# Replacements in a nanobody against cytochrome c

The target is cytochrome c from Gammaproteobacteria.

Target sequence: MGIAAQVCAAEPMPDHSMAERGRYIAQVSGCNDCHTSGYLLNDGNVPTAQWLKGDSFGWRGPWGTTYPPNLRIFVSNMSEDEWVITAKSLKRRPPMPWFNLNAMSEPDLRALYQFIRSLGEPGQPAPAYLPPGEEPKTPYALFP

Starting nanobody, numbered sequentially rather than by an antibody scheme: EVQLVESGGGLVQAGGSLRLSCVASGIGDDIDEMAWYRQPPGNERDWVATIIGDKAIYADSVKGRFTVSRDNAKNTLYLQMNSLEPEDTATYYCWDRFDEIWGQGTLVTVSS

Co-folded model of the target and the binder:
Amino acid sequence: MGIAAQVCAAEPMPDHSMAERGRYIAQVSGCNDCHTSGYLLNDGNVPTAQWLKGDSFGWRGPWGTTYPPNLRIFVSNMSEDEWVITAKSLKRRPPMPWFNLNAMSEPDLRALYQFIRSLGEPGQPAPAYLPPGEEPKTPYALFP
Amino acid sequence: EVQLVESGGGLVQAGGSLRLSCVASGIGDDIDEMAWYRQPPGNERDWVATIIGDKAIYADSVKGRFTVSRDNAKNTLYLQMNSLEPEDTATYYCWDRFDEIWGQGTLVTVSS
Repeated sequence: MGIAAQVCAAEPMPDHSMAERGRYIAQVSGCNDCHTSGYLLNDGNVPTAQWLKGDSFGWRGPWGTTYPPNLRIFVSNMSEDEWVITAKSLKRRPPMPWFNLNAMSEPDLRALYQFIRSLGEPGQPAPAYLPPGEEPKTPYALFP
Repeated sequence: EVQLVESGGGLVQAGGSLRLSCVASGIGDDIDEMAWYRQPPGNERDWVATIIGDKAIYADSVKGRFTVSRDNAKNTLYLQMNSLEPEDTATYYCWDRFDEIWGQGTLVTVSS
């Protein structure tokens, strides 16, 4: 009974498995470590509703002060194909480990995209980069 | 500080061509991650094309008609627009995705 229906419906599985894989990748690749406010300080105990919205906590060093962008906003402005090309080619200031993102496989990048797009309202952009010599108005970590 | 200046806009008849330029000044010999956007009158800004390294990708509405290219020696991004249609009328902006900086825009008007 169910066998005939399954054979006739040999269409692709729903994207839910891609989003579940993407969730795993976001966690183990460390996306939440910086792009989710409070993630590190709360031992990762941050609800998914708050994931990957960027942070106003700065990372200050010889490069100036960088802020983790709101990844929900970042991917909402691009297609999945553009995301894959971008992720494999981008470079960023410290401490973003862009070289690890460049090394991620295309299937994992697509899974990550699907997961990020499945998250809710993007919220607000993170603060803009501050060149060396400009003092942040929000808390930051200082290198060295 | 990095600044982006677009030029090459103007009035053109449908079916015609224009080449836009975006010159980056200030810092860097590397305009590696750049994009073109356009804003039709009274509408939101729409993505047109992105170039990262040697790879380019285009919005479906311009694919086959527009070509993005880069001259790193001149720190200049180009948008070659062929087979222009009235729907292409917009202010065109270049965007440095690394520094998150927009240019001031250049107006393209395509008359029927």

Every structure and binding outcome here is a computed prediction, with nothing measured.

## Round 1: F98→N

Replacing F98 in the binder's CDR3 with asparagine gives a predicted loss against the starting design, which serves as the baseline. The phenyl ring lies against the target's K91, R92 and R93, a loop whose long, positive side chains can offer hydrophobic and cation–π contacts. Asparagine probably covers too little of that surface in this pose, and the variant cannot be placed reliably on the target.

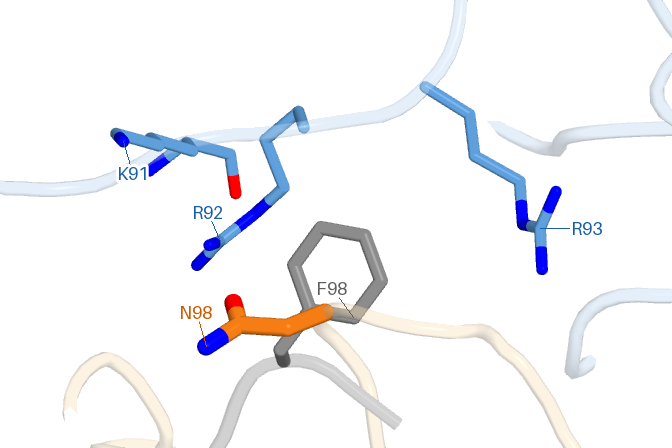
F98→N beside target K91, R92 and R93, with the old side chain gray, the new one orange and target residues blue. Each close-up shows one of several predicted models, with close polar atoms joined by dashes; some don't hold up in repeat predictions, and the text doesn't count them.

## Round 2: F98→S

F98→S also comes out behind in the prediction. Serine is smaller still and would leave most of the ring's space beside target K91, R92 and R93 empty. Lost contact is a reasonable inference, though there is no dependable complex to confirm it.

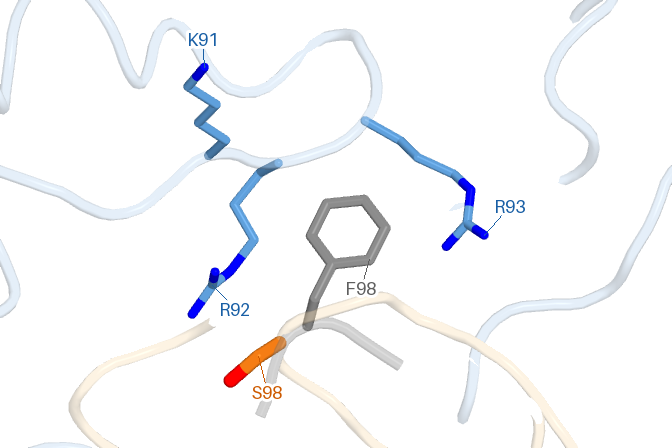
F98→S next to target K91, R92 and R93.

## Round 3: R97→S

Predicted affinity falls with R97→S in CDR3. In the baseline, this arginine forms a salt bridge with target E82 and a hydrogen bond to target T86, about a turn apart on one helix. Serine has neither the charge nor the reach to span them, which may be why the variant finds no convincing pose.

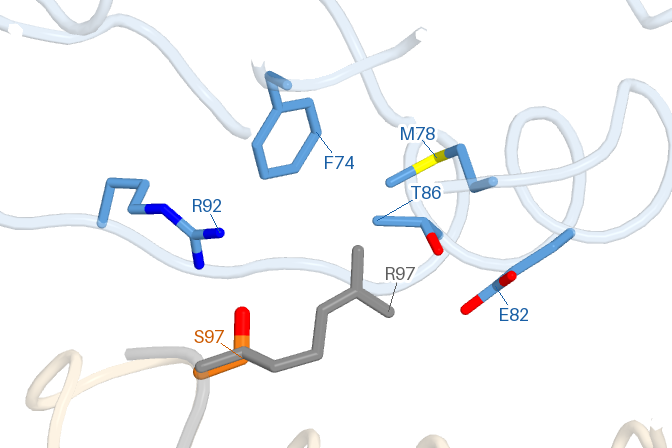
R97→S overlaid on the baseline pose, with target F74, M78, E82, T86 and R92.

## Round 4: K55→I + F98→Y

The calculation disfavors K55→I + F98→Y. Binder K55, in CDR2, rests against target I85, while binder F98 meets the basic loop. Isoleucine trades a flexible, charged chain for a branched hydrocarbon, and tyrosine adds a hydroxyl that needs room and a partner. The variant's placement is uncertain, and neither replacement can be blamed individually.

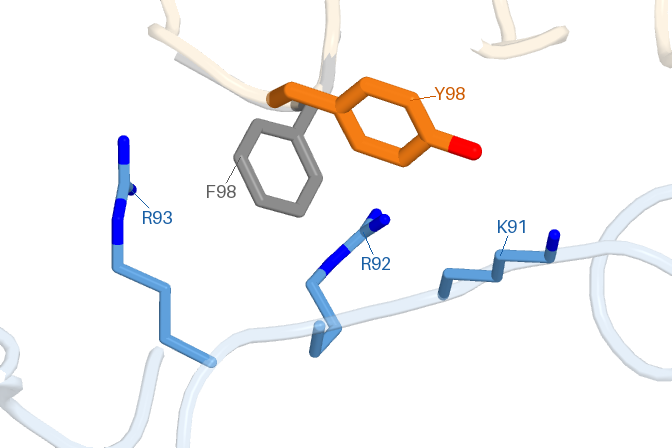
F98→Y superimposed on the baseline pose near target K91, R92 and R93.

## Round 5: E33→Y + I57→L + F98→Y

Together, E33→Y + I57→L + F98→Y are expected to hurt. Binder E33, in CDR1, makes a salt bridge with target R92 that neutral tyrosine cannot keep. Leucine reshapes the CDR2 side chain that touches target D81, E82 and I85, and the ring at binder position 98 again gains a hydroxyl. Losing the charge pair is a plausible cause, but the replacements are confounded and their new contacts are unresolved.

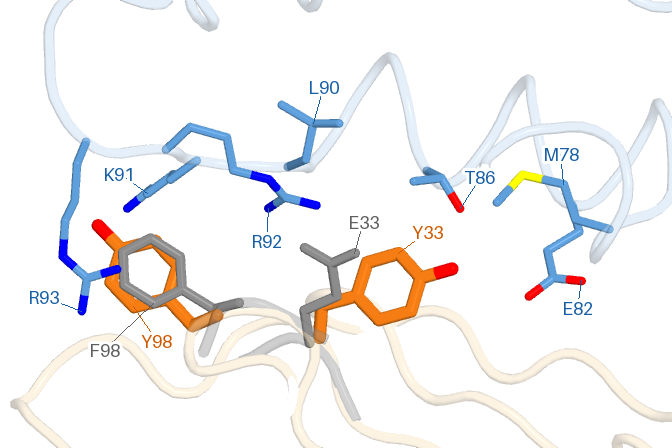
F98→Y and E33→Y laid over the baseline pose, with target residues including T86, L90, K91, R92 and R93.

## Round 6: T50→I + I57→V + D99→L

T50→I + I57→V + D99→L brings a predicted loss. In the baseline, T50 in CDR2 hydrogen-bonds to target E82, and D99 in CDR3 pairs with target R93. Both become hydrocarbons, while valine shortens the side chain beside target D81, E82 and I85. No trustworthy pose emerges, perhaps because charged target groups lose their polar partners.

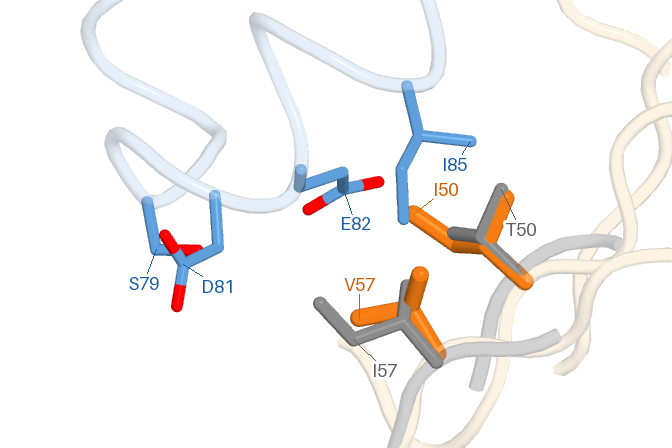
I57→V and T50→I overlaid on the baseline pose beside target S79, D81, E82 and I85.

## Round 7: R97→Y + D99→P

The prediction puts R97→Y + D99→P behind the baseline. CDR3 gives up its salt bridges to target E82 and R93, and proline also restricts the loop's backbone. Either effect could contribute, and the modelled complex is too uncertain to separate them.

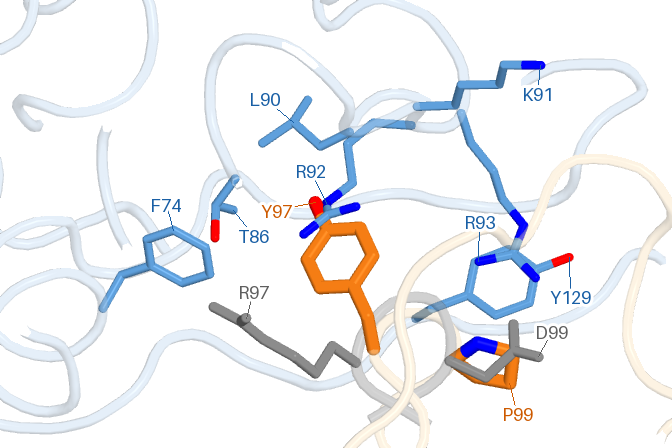
R97→Y and D99→P placed on the baseline pose, with target residues including F74, T86, R92, R93 and Y129.

## Round 8: F98→L

With F98→L, predicted affinity drops. Leucine keeps a hydrophobic side chain where the ring meets target K91, R92 and R93, yet the variant has no well-defined binding position. Taken with asparagine and serine, this suggests that the starting pose depends on the ring's size or flat shape, beyond simple hydrophobicity.

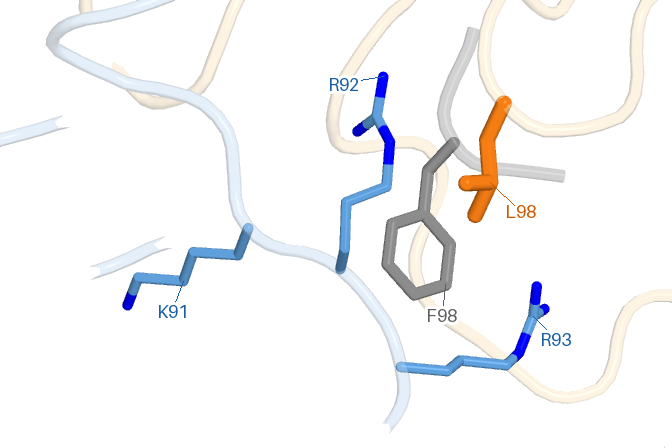
F98→L alongside target K91, R92 and R93.

## Round 9: E33→K

The charge reversal E33→K is disfavored by the calculation. Where glutamate pairs with target R92, lysine would bring a positive charge up to an already basic loop. Its actual contacts cannot be assigned, but this replacement is made alone, so it supports a preference for an acid at binder position 33.

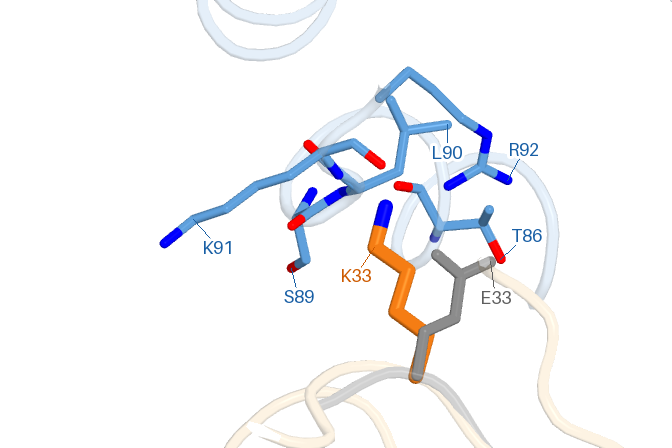
E33→K superimposed on the baseline pose among target T86, S89, L90, K91 and R92.

## Round 10: R97→F

R97→F is expected to hurt binding. Phenylalanine offers bulk, but it cannot reproduce the salt bridge to target E82 or the hydrogen bond to target T86, and the variant does not settle into a reliable pose. Since both a small polar residue and a large aromatic one fall short, arginine's charged, hydrogen-bonding tip is probably what matters.

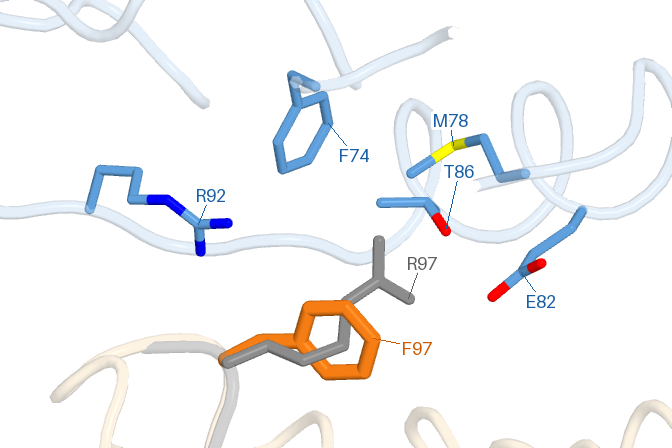
R97→F laid over the baseline pose, with target F74, M78, E82, T86 and R92.

## Round 11: E33→H + I52→K + I57→S

E33→H + I52→K + I57→S comes out behind in the prediction. Histidine, usually neutral, is a poor substitute for the acid facing target R92. Binder I52, in CDR2, sits against target I85, T86 and S89, so lysine would put a charge on that helix face, while serine removes most of binder I57's contact surface. All are possible liabilities, and there is no credible complex to show which dominates.

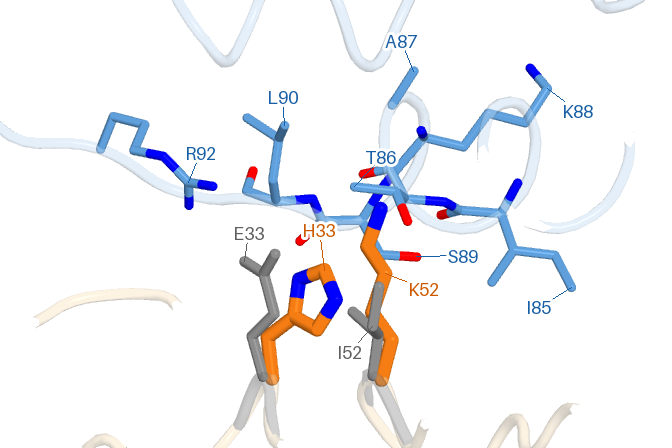
I52→K and E33→H overlaid on the baseline pose, with target residues including I85, T86, S89, L90 and R92.

## Round 12: E33→D + D99→N + E100→Q

E33→D + D99→N + E100→Q gives a large predicted gain and becomes the new baseline. The shorter D33 keeps the salt bridge with target R92. Binder N99 gives up the pairing with target R93, instead touching target A128 and hydrogen-bonding to the backbone of target Y129. Binder E100 has no steady partner, whereas Q100 hydrogen-bonds to the backbone of target N70 and leans on target I73.

The pose also shifts. Binder I27 gains a backbone hydrogen bond to target R93, framework Y37 meets target N77, and binder R97 now nestles against target T86. Meanwhile, binder K55 loses contact with target I85, as does binder F98 with target R93.

Amides can donate hydrogen bonds as well as accept them, and they cost less to bury than carboxylates. That may let CDR3 settle onto an uncharged part of the target, but the credit belongs to the combination, since no replacement is tested alone.

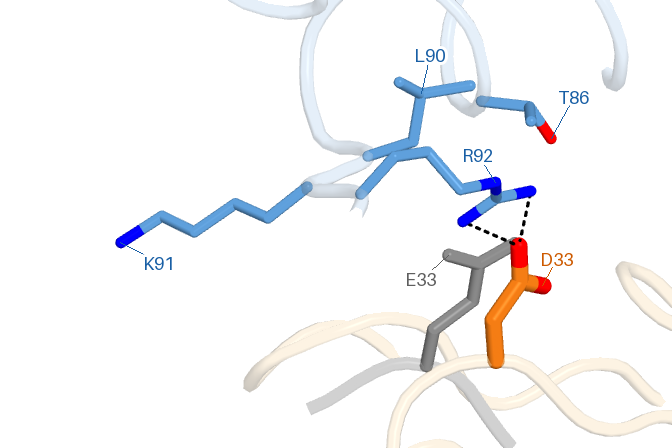
E33→D with target T86, L90, K91 and R92.

## Round 13: T50→H + I52→W + N99→L

Predicted affinity falls sharply with T50→H + I52→W + N99→L. In the new baseline, binder T50 still hydrogen-bonds to target E82, and binder I52 now fits against target T86, S89 and L90. Rings at these positions could crowd the helix, while leucine lacks the amide that binder N99 presents to the backbone of target Y129. The variant cannot be positioned with confidence, so these remain possibilities.

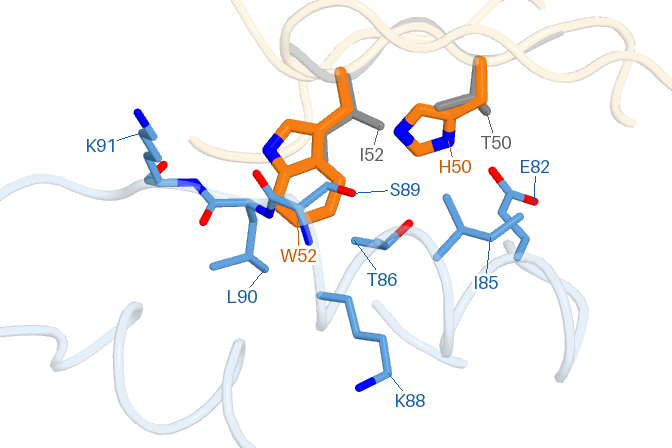
I52→W and T50→H superimposed on the baseline pose, with target residues including E82, I85, T86, S89 and L90.

## Round 14: I52→V

I52→V comes out ahead in the prediction and is carried into the baseline. Valine is one carbon smaller, yet it touches the same target residues, T86, S89 and L90. Elsewhere, binder Y37 loses its contact with target N77. These contacts do not explain the gain. A snug site suited to a compact branched residue would fit this result and the losses with lysine and tryptophan, although those come with other replacements.

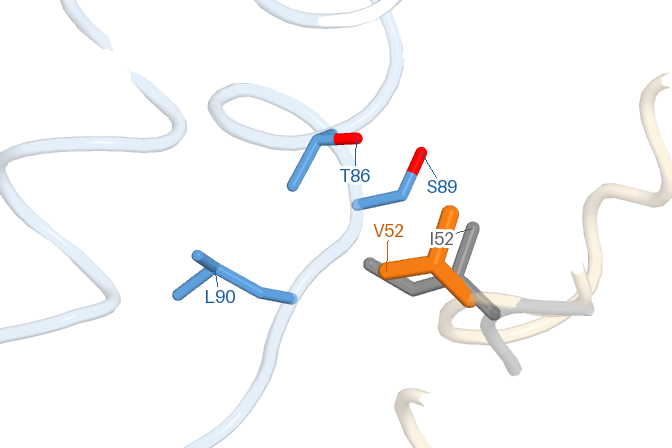
I52→V against target T86, S89 and L90.

## Round 15: Q100→R

The calculation strongly disfavors Q100→R. Glutamine hydrogen-bonds to the backbone of target N70 while lying against target I73, and the arginine variant yields no dependable arrangement. Arginine can donate hydrogen bonds too, so its length or charge is the likelier problem. Given that the original glutamate makes no steady contact, a neutral amide seems the best fit of those tried.

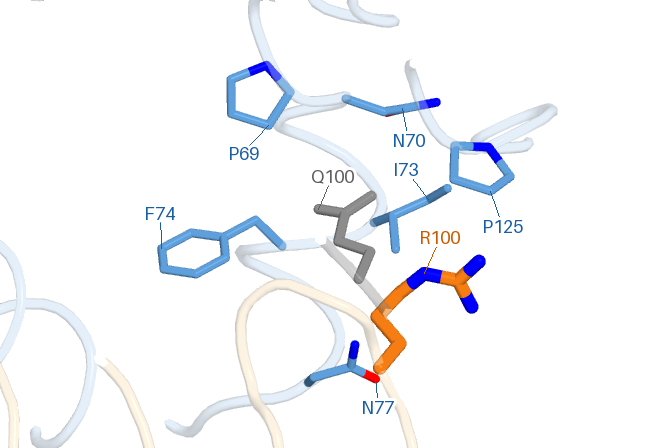
Q100→R among target P69, N70, I73, F74, N77 and P125.

## Round 16: I31→L + F98→E

I31→L + F98→E is expected to help, and both replacements join the baseline. Binder position 31, in CDR1, has no steady target contact before or after. Binder F98 touches target P69 and R92, and E98 keeps only the contact with R92. The new interactions come from the unchanged binder D32, which hydrogen-bonds to the backbone of target K91, rests against that residue and forms a salt bridge with target R92.

Leucine may adjust CDR1 so that D32 can reach, and glutamate may suit the loop's positive charge, though it makes no salt bridge itself. Their contributions cannot be separated. The earlier losses at position 98 all precede the pose shift and none involves an acid, so either the context or the charge could explain why the ring is now dispensable.

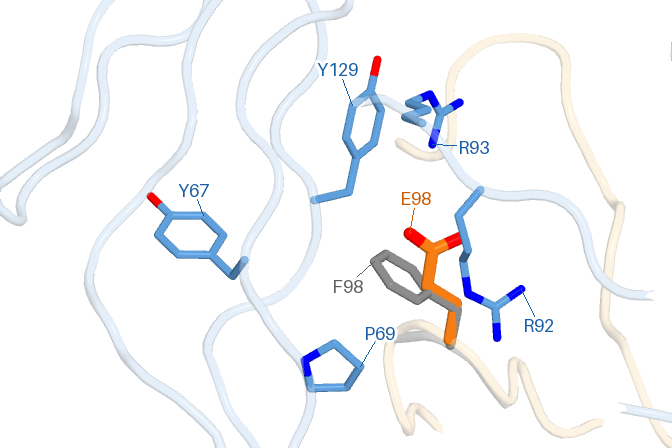
F98→E with target Y67, P69, R92, R93 and Y129.

## The final design and what the target wants

The best design carries I31→L + E33→D + I52→V + F98→E + D99→N + E100→Q. It shows a large predicted gain over the start, and its interface is modelled with confidence.

Final sequence: EVQLVESGGGLVQAGGSLRLSCVASGIGDDLDDMAWYRQPPGNERDWVATIVGDKAIYADSVKGRFTVSRDNAKNTLYLQMNSLEPEDTATYYCWDRENQIWGQGTLVTVSS

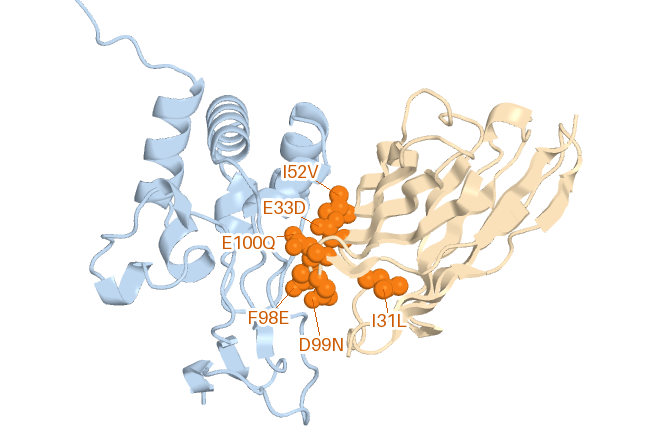
The whole final complex, with the target pale blue, the binder pale orange and side chains that differ from the start as orange spheres.

The predictions favor acids facing the target's K91–R93 loop. Binder D32 and D33 form salt bridges with target R92, binder E98 lies against it, and the backbone of binder I27 hydrogen-bonds to target R93. Lysine at binder position 33 is disfavored, as are asparagine, serine and leucine at 98 in the starting design.

Along the target's E82–S89 helix, they favor polar partners next to modest hydrophobic side chains. Binder R97 engages target E82 and T86, binder T50 hydrogen-bonds to that same glutamate, and valine is preferred to isoleucine at binder position 52. In the final model, binder K55 and I57 cover target I85, and framework W47 rests on target E82. Every variant lacking R97 loses in the prediction, as do the combinations that enlarge binder positions 50 or 52.

Near target N70, I73, A128 and Y129, the favored design uses the neutral amides N99 and Q100 to bond with the target backbone. The framework adds support, with V2 against target A128 and Y37 hydrogen-bonded to the backbone of target N77. Here the calculations argue most clearly for keeping glutamine at binder position 100 and avoiding the longer, charged arginine.